Q: The target is the theta subunit of DNA polymerase III from Escherichia coli O157:H7: MLKNLAKLDQTEMDKVNVDLAAAGVAFKERYNMPVIAEAVEREQPEHLRSWFRERLIAHRLASVNLSRLPYEPKLK

The starting design is an antibody Fv: VH: QVQLQESGPGLVKPSQTLSLTCSFSGFSDSNFFYGLGWIRQPSGKGLEWLAHIFVFDITEYNPSLKSRLTISKDTSKNQVSLKITSVTAADTAVYFCARSLFLNFRVPSWGQGTLVTVSS VL: DIQMTQSTSSLSASVGDRVTITCRASQSIIIDLNWYQQKPGKAVKLLIYWTSRLHSGVPSRFSGSGSGTDYTLTISSLQQEDFATYFCQQGLLLPLTFGQGTKLEIK

Modelled complex:
């Protein structure tokens, strides 16, 4: 129990990493790369999965208006 | 330890093309979620985003300026460049190189800025 | 485009004062509101991201709050080095857009 109190800065870093994972899902979805959002969610720490879902919604919204790739992906 | 340093002409005449270069270091090209680009500030005015180049050379431009802007990256030289065509006095500003996250769009790293004056 | 408005262009304050700077978005930006500090001749410095999260190295006297369209930056006890211009910026959608800035001046 007490060992987890020393991880307060690590908890903040974990939130950043979970946000980046959600951005990766939205990116792959936008550009037709293979991804299963639910699988990526299950890889996140259990207590941060609601944060993952919230960030994924925001990133999906933002990704709609992104420019096309300058070339066609191999796996399109 | 991220470092961004702008280089520009200082003075440009109207109707010419303004060319800017940013040398960068202290981060890996393999960082998937970061992009490099340009933000400017006219004297005594607010900040205006111009363009960024992101992963897989995805380029994004401010729509109000898009027809005049070209951004490019030269990975072999660790440089990102911006060209602005057909400049006028309205393009006089301090130009900042900036590193931002993709899809989060916060800007944790900025250069010191370089002043460009458009004058006859 | 999402417009960002800082209704106050300058504030005068003294060392030790509590200062609040406001920012309004033209539409909801969820929590994707960032604050920056700008001093002449220096690189712009990220202070706060995601409305309330302090960037690395930023003193704890800085704090942020808000949601939806209305956001605030607070400096709880002003220090000499805090006199600068402060910008808000929405990080939700392109184009990136900034508030006009609020210049914090010594009284």
């Amino acid at each position: 129990m007490l060992k987890n109190l020393a991880k307060l800065d690590q908890t903040e870093m974990d939130k950043v990493n979970v946000d980046l994972a959600a951005a990766g899902v939205a990116f792959k979805e936008r550009y037709n790369m293979p991804v299963i959002a639910e699988a990526v969610e299950r890889e996140q720490p259990e207590h941060l999965r609601s944060w993952f879902r919230e960030r994924l919604i925001a990133h999906r919204l933002a990704s709609v208006n992104l420019s096309r790739l300058p070339y066609e992906p191999k796996l399109k | 330890q991220v470092q961004l340093q702008e280089s520009g002409p200082g003075l440009v005449k109207p109707s010419q093309t303004l060319s800017l270069t940013c040398s960068f270091s202290g981060f890996s090209d393999s960082n998937f979620f970061y992009g490099l680009g340009w933000i400017r500030q006219p004297s005594g005015k607010g900040l205006e985003w111009l363009a960024h180049i992101f992963v897989f050379d995805i380029t994004e431009y401010n729509p109000s300026l898009k027809s005049r802007l070209t951004i490019s990256k030269d990975t072999s030289k660790n440089q990102v460049s911006l060209k602005i065509t057909s400049v006028t006095a309205a393009d006089t500003a301090v130009y900042f190189c900036a590193r931002s996250l993709f899809l989060n769009f916060r800007v944790p790293s900025w250069g010191q800025g370089t002043l460009v004056t458009v004058s006859s | 485009d999402i417009q960002m408005t800082q209704s106050t262009s300058s504030l005068s304050a003294s060392v030790g004062d509590r200062v609040t700077i406001t920012c309004r978005a033209s539409q909801s930006i969820i929590i994707d509101l960032n604050w920056y500090q700008q001093k002449p001749g220096k690189a712009v410095k990220l202070l706060i991201y995601w409305t309330s999260r302090l960037h690395s190295g930023v003193p704890s006297r800085f704090s942020g709050s808000g949601s939806g369209t209305d956001y605030t930056l607070t400096i709880s006890s002003l220090q000499q080095e805090d006199f600068a211009t402060y910008f808000c910026q929405q990080g939700l959608l392109l184009p990136l857009t900034f508030g006009q800035g609020t210049k914090l001046e010594i009284k």

How does it sit on the target?

A: The heavy chain (HC) covers a hydrophobic patch around target Phe27 and Leu66, while the light chain (LC) meets the helical surface around target Trp51 and Arg55. Numbering is sequential along each chain. All structures and mutation effects here are computed predictions, not measurements.

Q: What does HC p.Phe33Tyr do?

A: It gives a poorer predicted binder. This CDR-H1 ring lies against target Ala23 and Gly24, where an added hydroxyl may be hard to accommodate, though the candidate cannot be placed reliably.

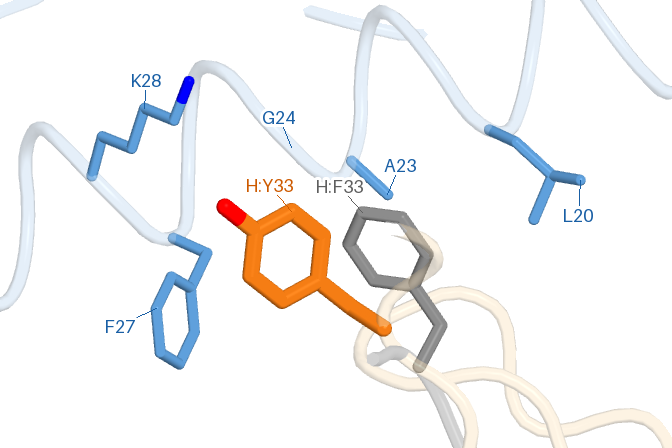
HC p.Phe33Tyr is shown with target Ala23 and Gly24, with the old side chain gray, the new one orange and target residues blue. Each close-up shows one of several predicted models, with close polar atoms joined by dashes; the text counts only contacts that most of the models share.

Q: And LC p.Asp32Gln with LC p.Trp50Glu?

A: The pair makes a poorer predicted binder. LC Asp32 forms a salt bridge with target Arg55, and LC Trp50 rests against target Asp19, Trp51 and Arg55. The new geometry is uncertain, but losing the charge pair or replacing a broad ring with an acid near target Asp19 could each hurt.

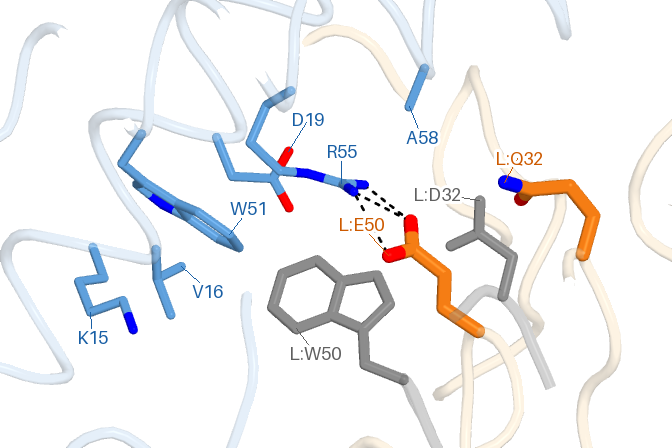
LC p.Trp50Glu and LC p.Asp32Gln are shown with target Asp19, Trp51 and Arg55.

Q: What about HC p.Phe32Trp, HC p.Phe56Asp and LC p.Asp32Glu?

A: This candidate is a poorer predicted binder, with no dependable placement. HC Phe32 has no steady contact to lose, but HC Phe56 meets target Phe27, Met33 and Tyr71, an unlikely home for a charge. The longer glutamate might also strain the salt bridge to target Arg55.

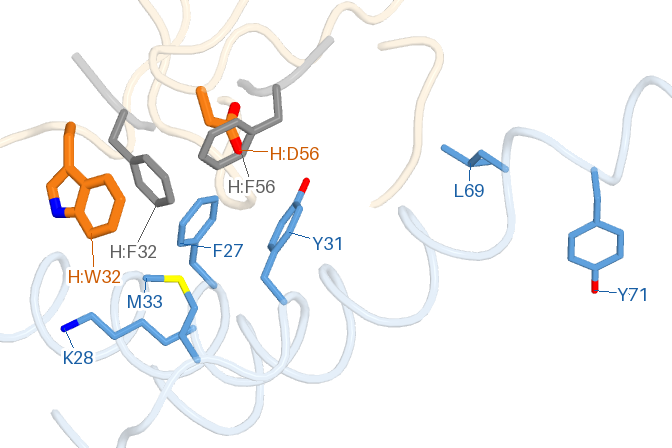
HC p.Phe56Asp and HC p.Phe32Trp appear with target Phe27, Met33 and Tyr71.

Q: How do LC p.Arg53Ser, LC p.His55Gln and LC p.Leu93Pro fare?

A: Predicted binding is about the same, so the parent sequence stays. Serine gives up a salt bridge to target Glu12 but removes a positive charge beside target Lys15. LC position 55 makes no steady contact either way, and proline only grazes target Ala62, where leucine packed. The Fv shifts, gaining HC contacts at target Lys74 and Leu75 and losing others at His59, Leu66 and Ser67, so the changes may cancel.

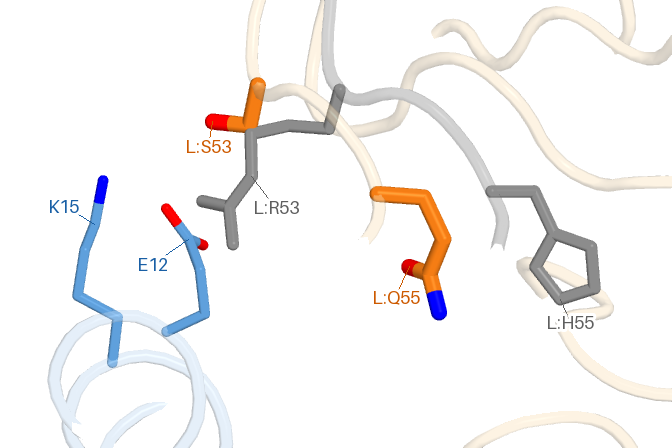
LC p.Arg53Ser and LC p.His55Gln are shown with target Glu12 and Lys15.

Q: What happens with HC p.Asn104His, LC p.Trp50His and LC p.Arg53Lys?

A: The result is a poorer predicted binder whose contacts are unclear. Lysine keeps the charge, but the histidines may disturb the hydrogen bond from HC Asn104 to target Asp19 and shrink the surface that LC Trp50 supplies.

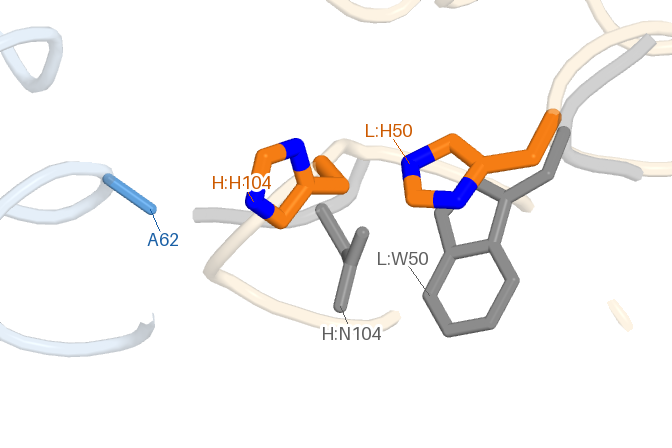
LC p.Trp50His and HC p.Asn104His appear with target Ala62, the old binder overlaid on the new pose.

Q: And HC p.Asn104Tyr alone?

A: It is a poorer predicted binder. No trustworthy arrangement emerges, but tyrosine may be too long to preserve this CDR-H3 hydrogen bond to target Asp19.

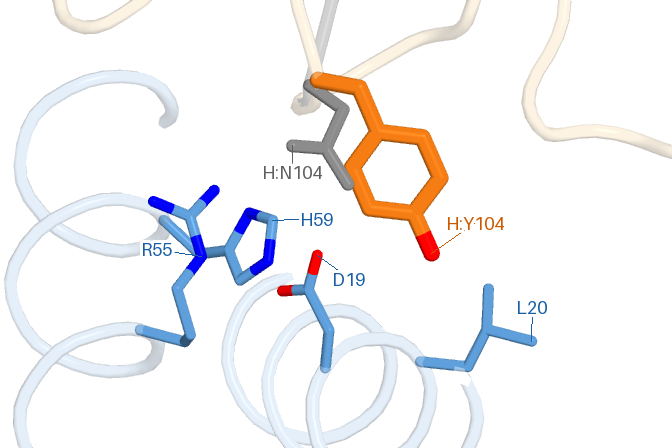
HC p.Asn104Tyr is shown with target Asp19, Arg55 and His59.

Q: What does HC p.Asp57Gly do?

A: It yields a poorer predicted binder of uncertain placement. The aspartate only brushes target Pro70, so contacts do not explain this. Glycine might loosen CDR-H2.

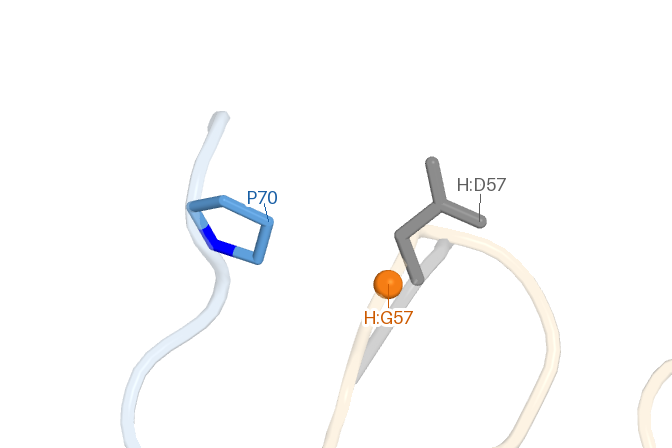
HC p.Asp57Gly is shown with target Pro70.

Q: How about HC p.Ile58Val, HC p.Phe102Ile and LC p.Ile30Tyr?

A: Together they make a poorer predicted binder. HC Ile58 touches target Phe27, Tyr31 and Leu69, and HC Phe102 spans target Phe27 and Leu66. Smaller side chains could leave gaps there, while tyrosine could crowd target Ala58, which LC Ile30 meets. The new contacts are unresolved.

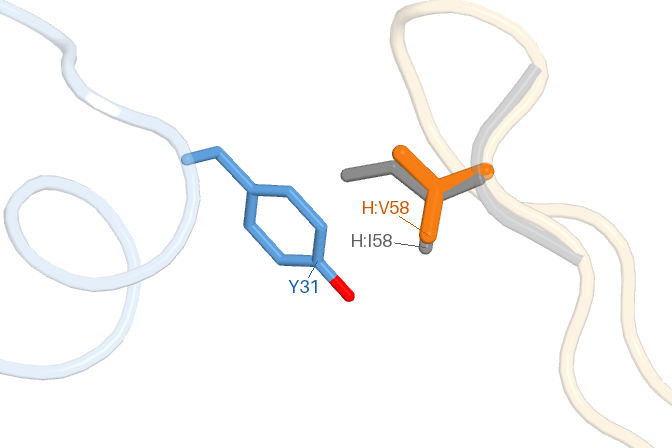
HC p.Ile58Val appears with target Tyr31, the old binder overlaid on the new pose.

Q: And HC p.Phe32Trp with HC p.Val55Trp?

A: This is a comparable predicted binder, and neither mutation is kept. HC Val55 leans on target Phe27, while HC Phe32 has no steady partner. Larger rings offer more packing surface, but the structure is too uncertain to show whether it is used.

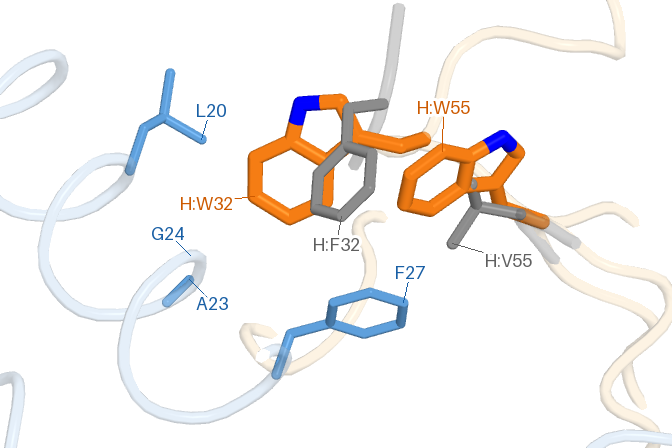
HC p.Phe32Trp and HC p.Val55Trp are shown with target Ala23, Gly24 and Phe27.

Q: What comes of HC p.Asn104Leu with LC p.Ile30Glu?

A: A poorer predicted binder, without a reliable arrangement. Leucine's side chain cannot hydrogen-bond to target Asp19, and glutamate brings charge to a nonpolar contact with target Ala58. Either could be responsible.

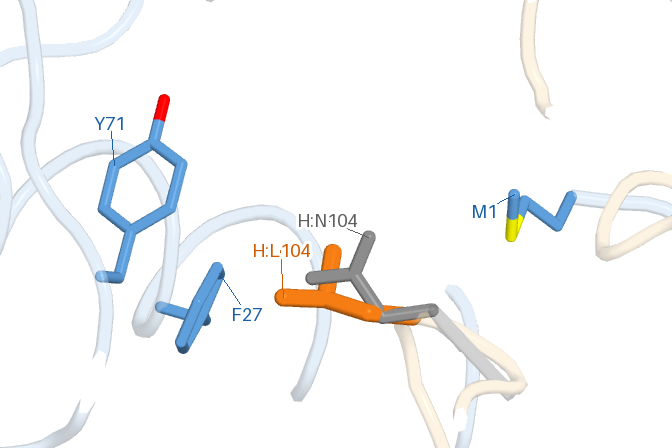
HC p.Asn104Leu appears with target Met1, Phe27 and Tyr71, the old binder overlaid on the new pose.

Q: What about HC p.Phe32Tyr, HC p.Val55Glu and HC p.Phe102Leu?

A: That combination is a poorer predicted binder. HC Val55 and HC Phe102 both press against target Phe27, so a charge and a smaller side chain may erode that packing. With the placement in doubt, tyrosine's part is unknown.

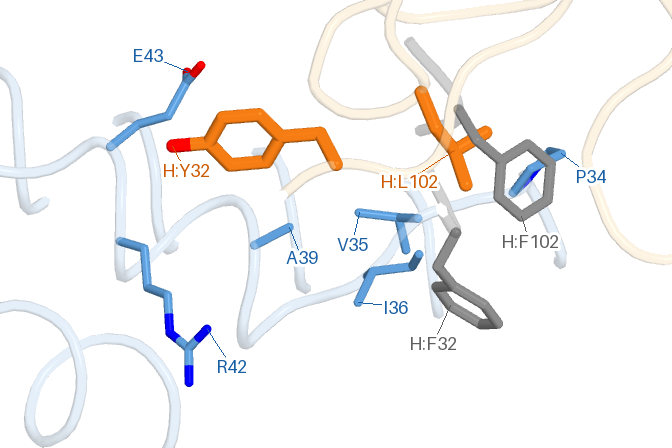
HC p.Phe102Leu and HC p.Phe32Tyr appear with target Pro34, Val35 and Ile36, the old binder overlaid on the new pose.

Q: And HC p.Val55Trp with HC p.Asn104Ser?

A: This candidate is a better predicted binder and becomes the parent sequence. The partners are unchanged: tryptophan meets target Phe27, and serine hydrogen-bonds to target Asp19. A broader ring or a more compact donor may fit better, but neither mutation is seen alone.

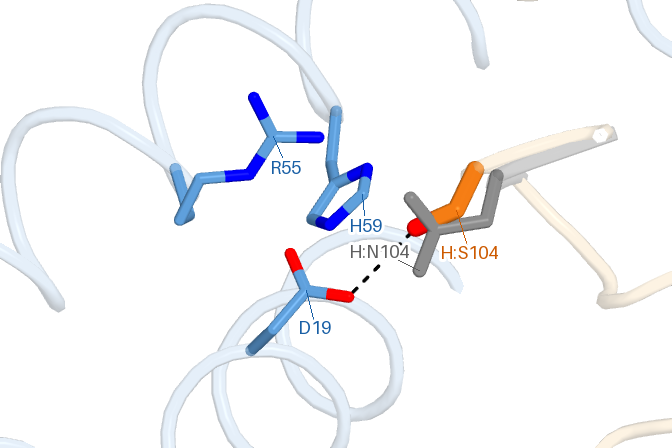
HC p.Asn104Ser is shown with target Asp19, Arg55 and His59.

Q: What does HC p.Ile58Phe do?

A: It makes a far poorer predicted binder, with no settled placement. Isoleucine nestles among target Phe27, Tyr31 and Leu69. Since phenylalanine is also hydrophobic, the likely problem is shape: a rigid ring may not fit where a branched chain does.

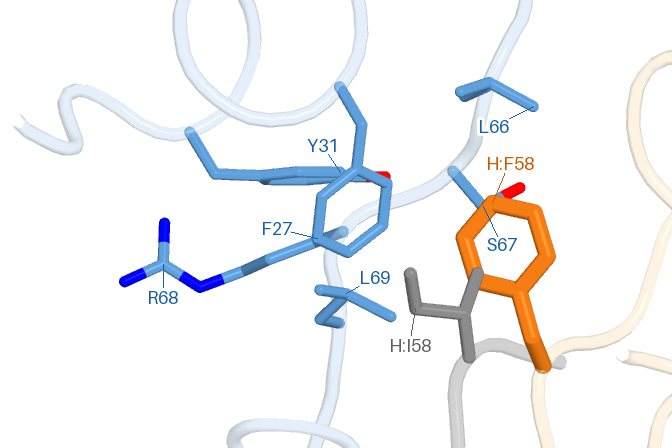
HC p.Ile58Phe is shown with target Phe27, Tyr31 and Leu69.

Q: How do HC p.Phe33Gln and LC p.Leu93Val fare?

A: They give a poorer predicted binder. Glutamine loses the ring's contact with target Gly24 and only skims Leu20, while valine keeps target Ala62 but loses Leu61. CDR-H2 gains contacts at target Pro73 and Lys74, but some HC packing on target Phe27, Ala62 and Leu66 disappears, suggesting a looser hold on the central patch.

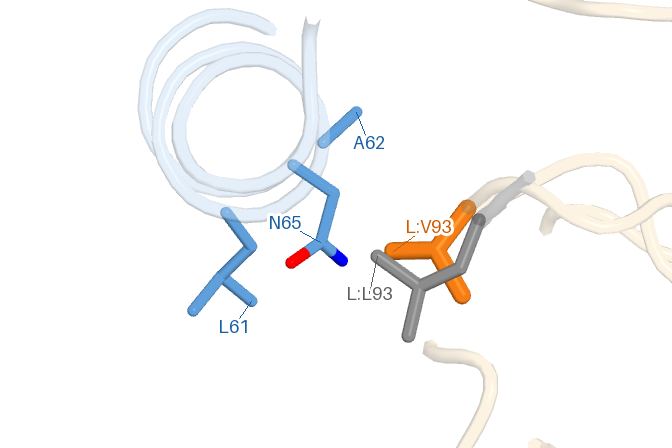
LC p.Leu93Val is shown with target Leu61, Ala62 and Asn65.

Q: And HC p.Phe32Trp by itself?

A: It is a slightly better predicted binder and is carried forward. In the parent sequence, phenylalanine just grazes target Leu20, whereas tryptophan lies against target Ala23 and Gly24, small residues that leave room for a flat ring. HC Phe33 loses target Gly24 and LC Trp50 loses target Arg55, which may limit the gain.

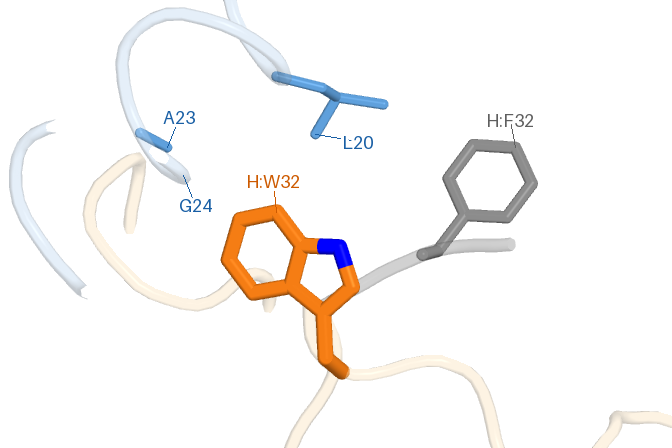
HC p.Phe32Trp appears with target Leu20, Ala23 and Gly24, the old binder overlaid on the new pose.

Q: What about HC p.Thr59Lys, LC p.Arg53Ser and LC p.His55Gln?

A: A better predicted binder results, and all three are kept. HC position 59 retains its backbone hydrogen bond to target Ser67, and LC position 55 still has no steady contact. In this parent sequence, LC Arg53 only brushes target Glu12, Lys15 and Val16, so serine, itself scarcely touching, has no salt bridge to forfeit. Framework residue LC Tyr49 gains a hydrogen bond to target Glu12. Serine may make room for it, but the credit belongs to the group.

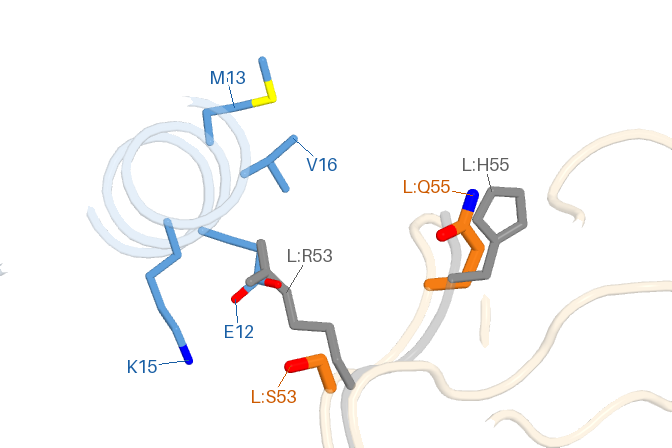
LC p.Arg53Ser and LC p.His55Gln are shown with target Glu12, Lys15 and Val16.

Q: Which design is best overall?

A: That candidate, a far better predicted binder than the start, with a moderately confident modelled interface. It carries HC p.Phe32Trp, p.Val55Trp, p.Thr59Lys and p.Asn104Ser, plus LC p.Arg53Ser and p.His55Gln.

Its sequence is: VH: QVQLQESGPGLVKPSQTLSLTCSFSGFSDSNWFYGLGWIRQPSGKGLEWLAHIFWFDIKEYNPSLKSRLTISKDTSKNQVSLKITSVTAADTAVYFCARSLFLSFRVPSWGQGTLVTVSS VL: DIQMTQSTSSLSASVGDRVTITCRASQSIIIDLNWYQQKPGKAVKLLIYWTSSLQSGVPSRFSGSGSGTDYTLTISSLQQEDFATYFCQQGLLLPLTFGQGTKLEIK

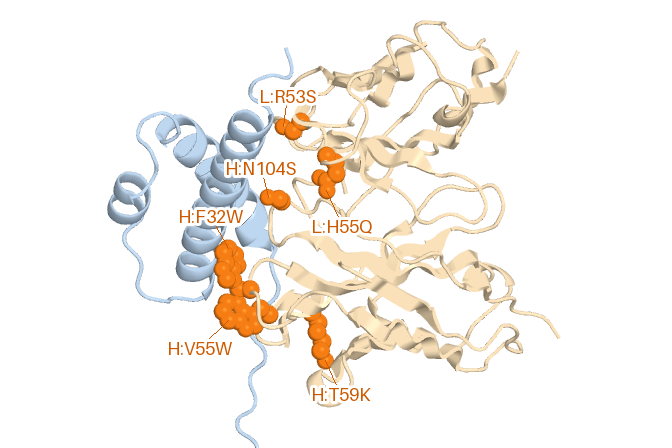
The final complex is shown with the target pale blue, the binder pale orange and side chains that differ from the start as orange spheres.

Q: What does this target want from a binder?

A: The predictions favor well-fitted hydrophobic side chains around target Phe27: rings at HC positions 56 and 102, and isoleucine at HC 58. HC Trp55 is retained but makes no steady contact in the final model. HC Trp32 and Phe33 cover target Leu20, Ala23 and Gly24, while HC Leu103 and LC Ile30, Leu92 and Leu93 line the target helix from Ala58 to Ser63.

They also favor a small hydrogen-bond donor at HC 104 for target Asp19, and LC Asp32 and Trp50 beside target Arg55. HC Glu60 and the backbone of HC 59 hold target Ser67, and LC Tyr49 reaches target Glu12.

The clearest things to avoid are phenylalanine at HC 58, tyrosine at HC 33 or 104, and glycine at HC 57. Acids at nonpolar contacts and smaller side chains in the central patch also look unfavorable, though that evidence comes only from combined mutations.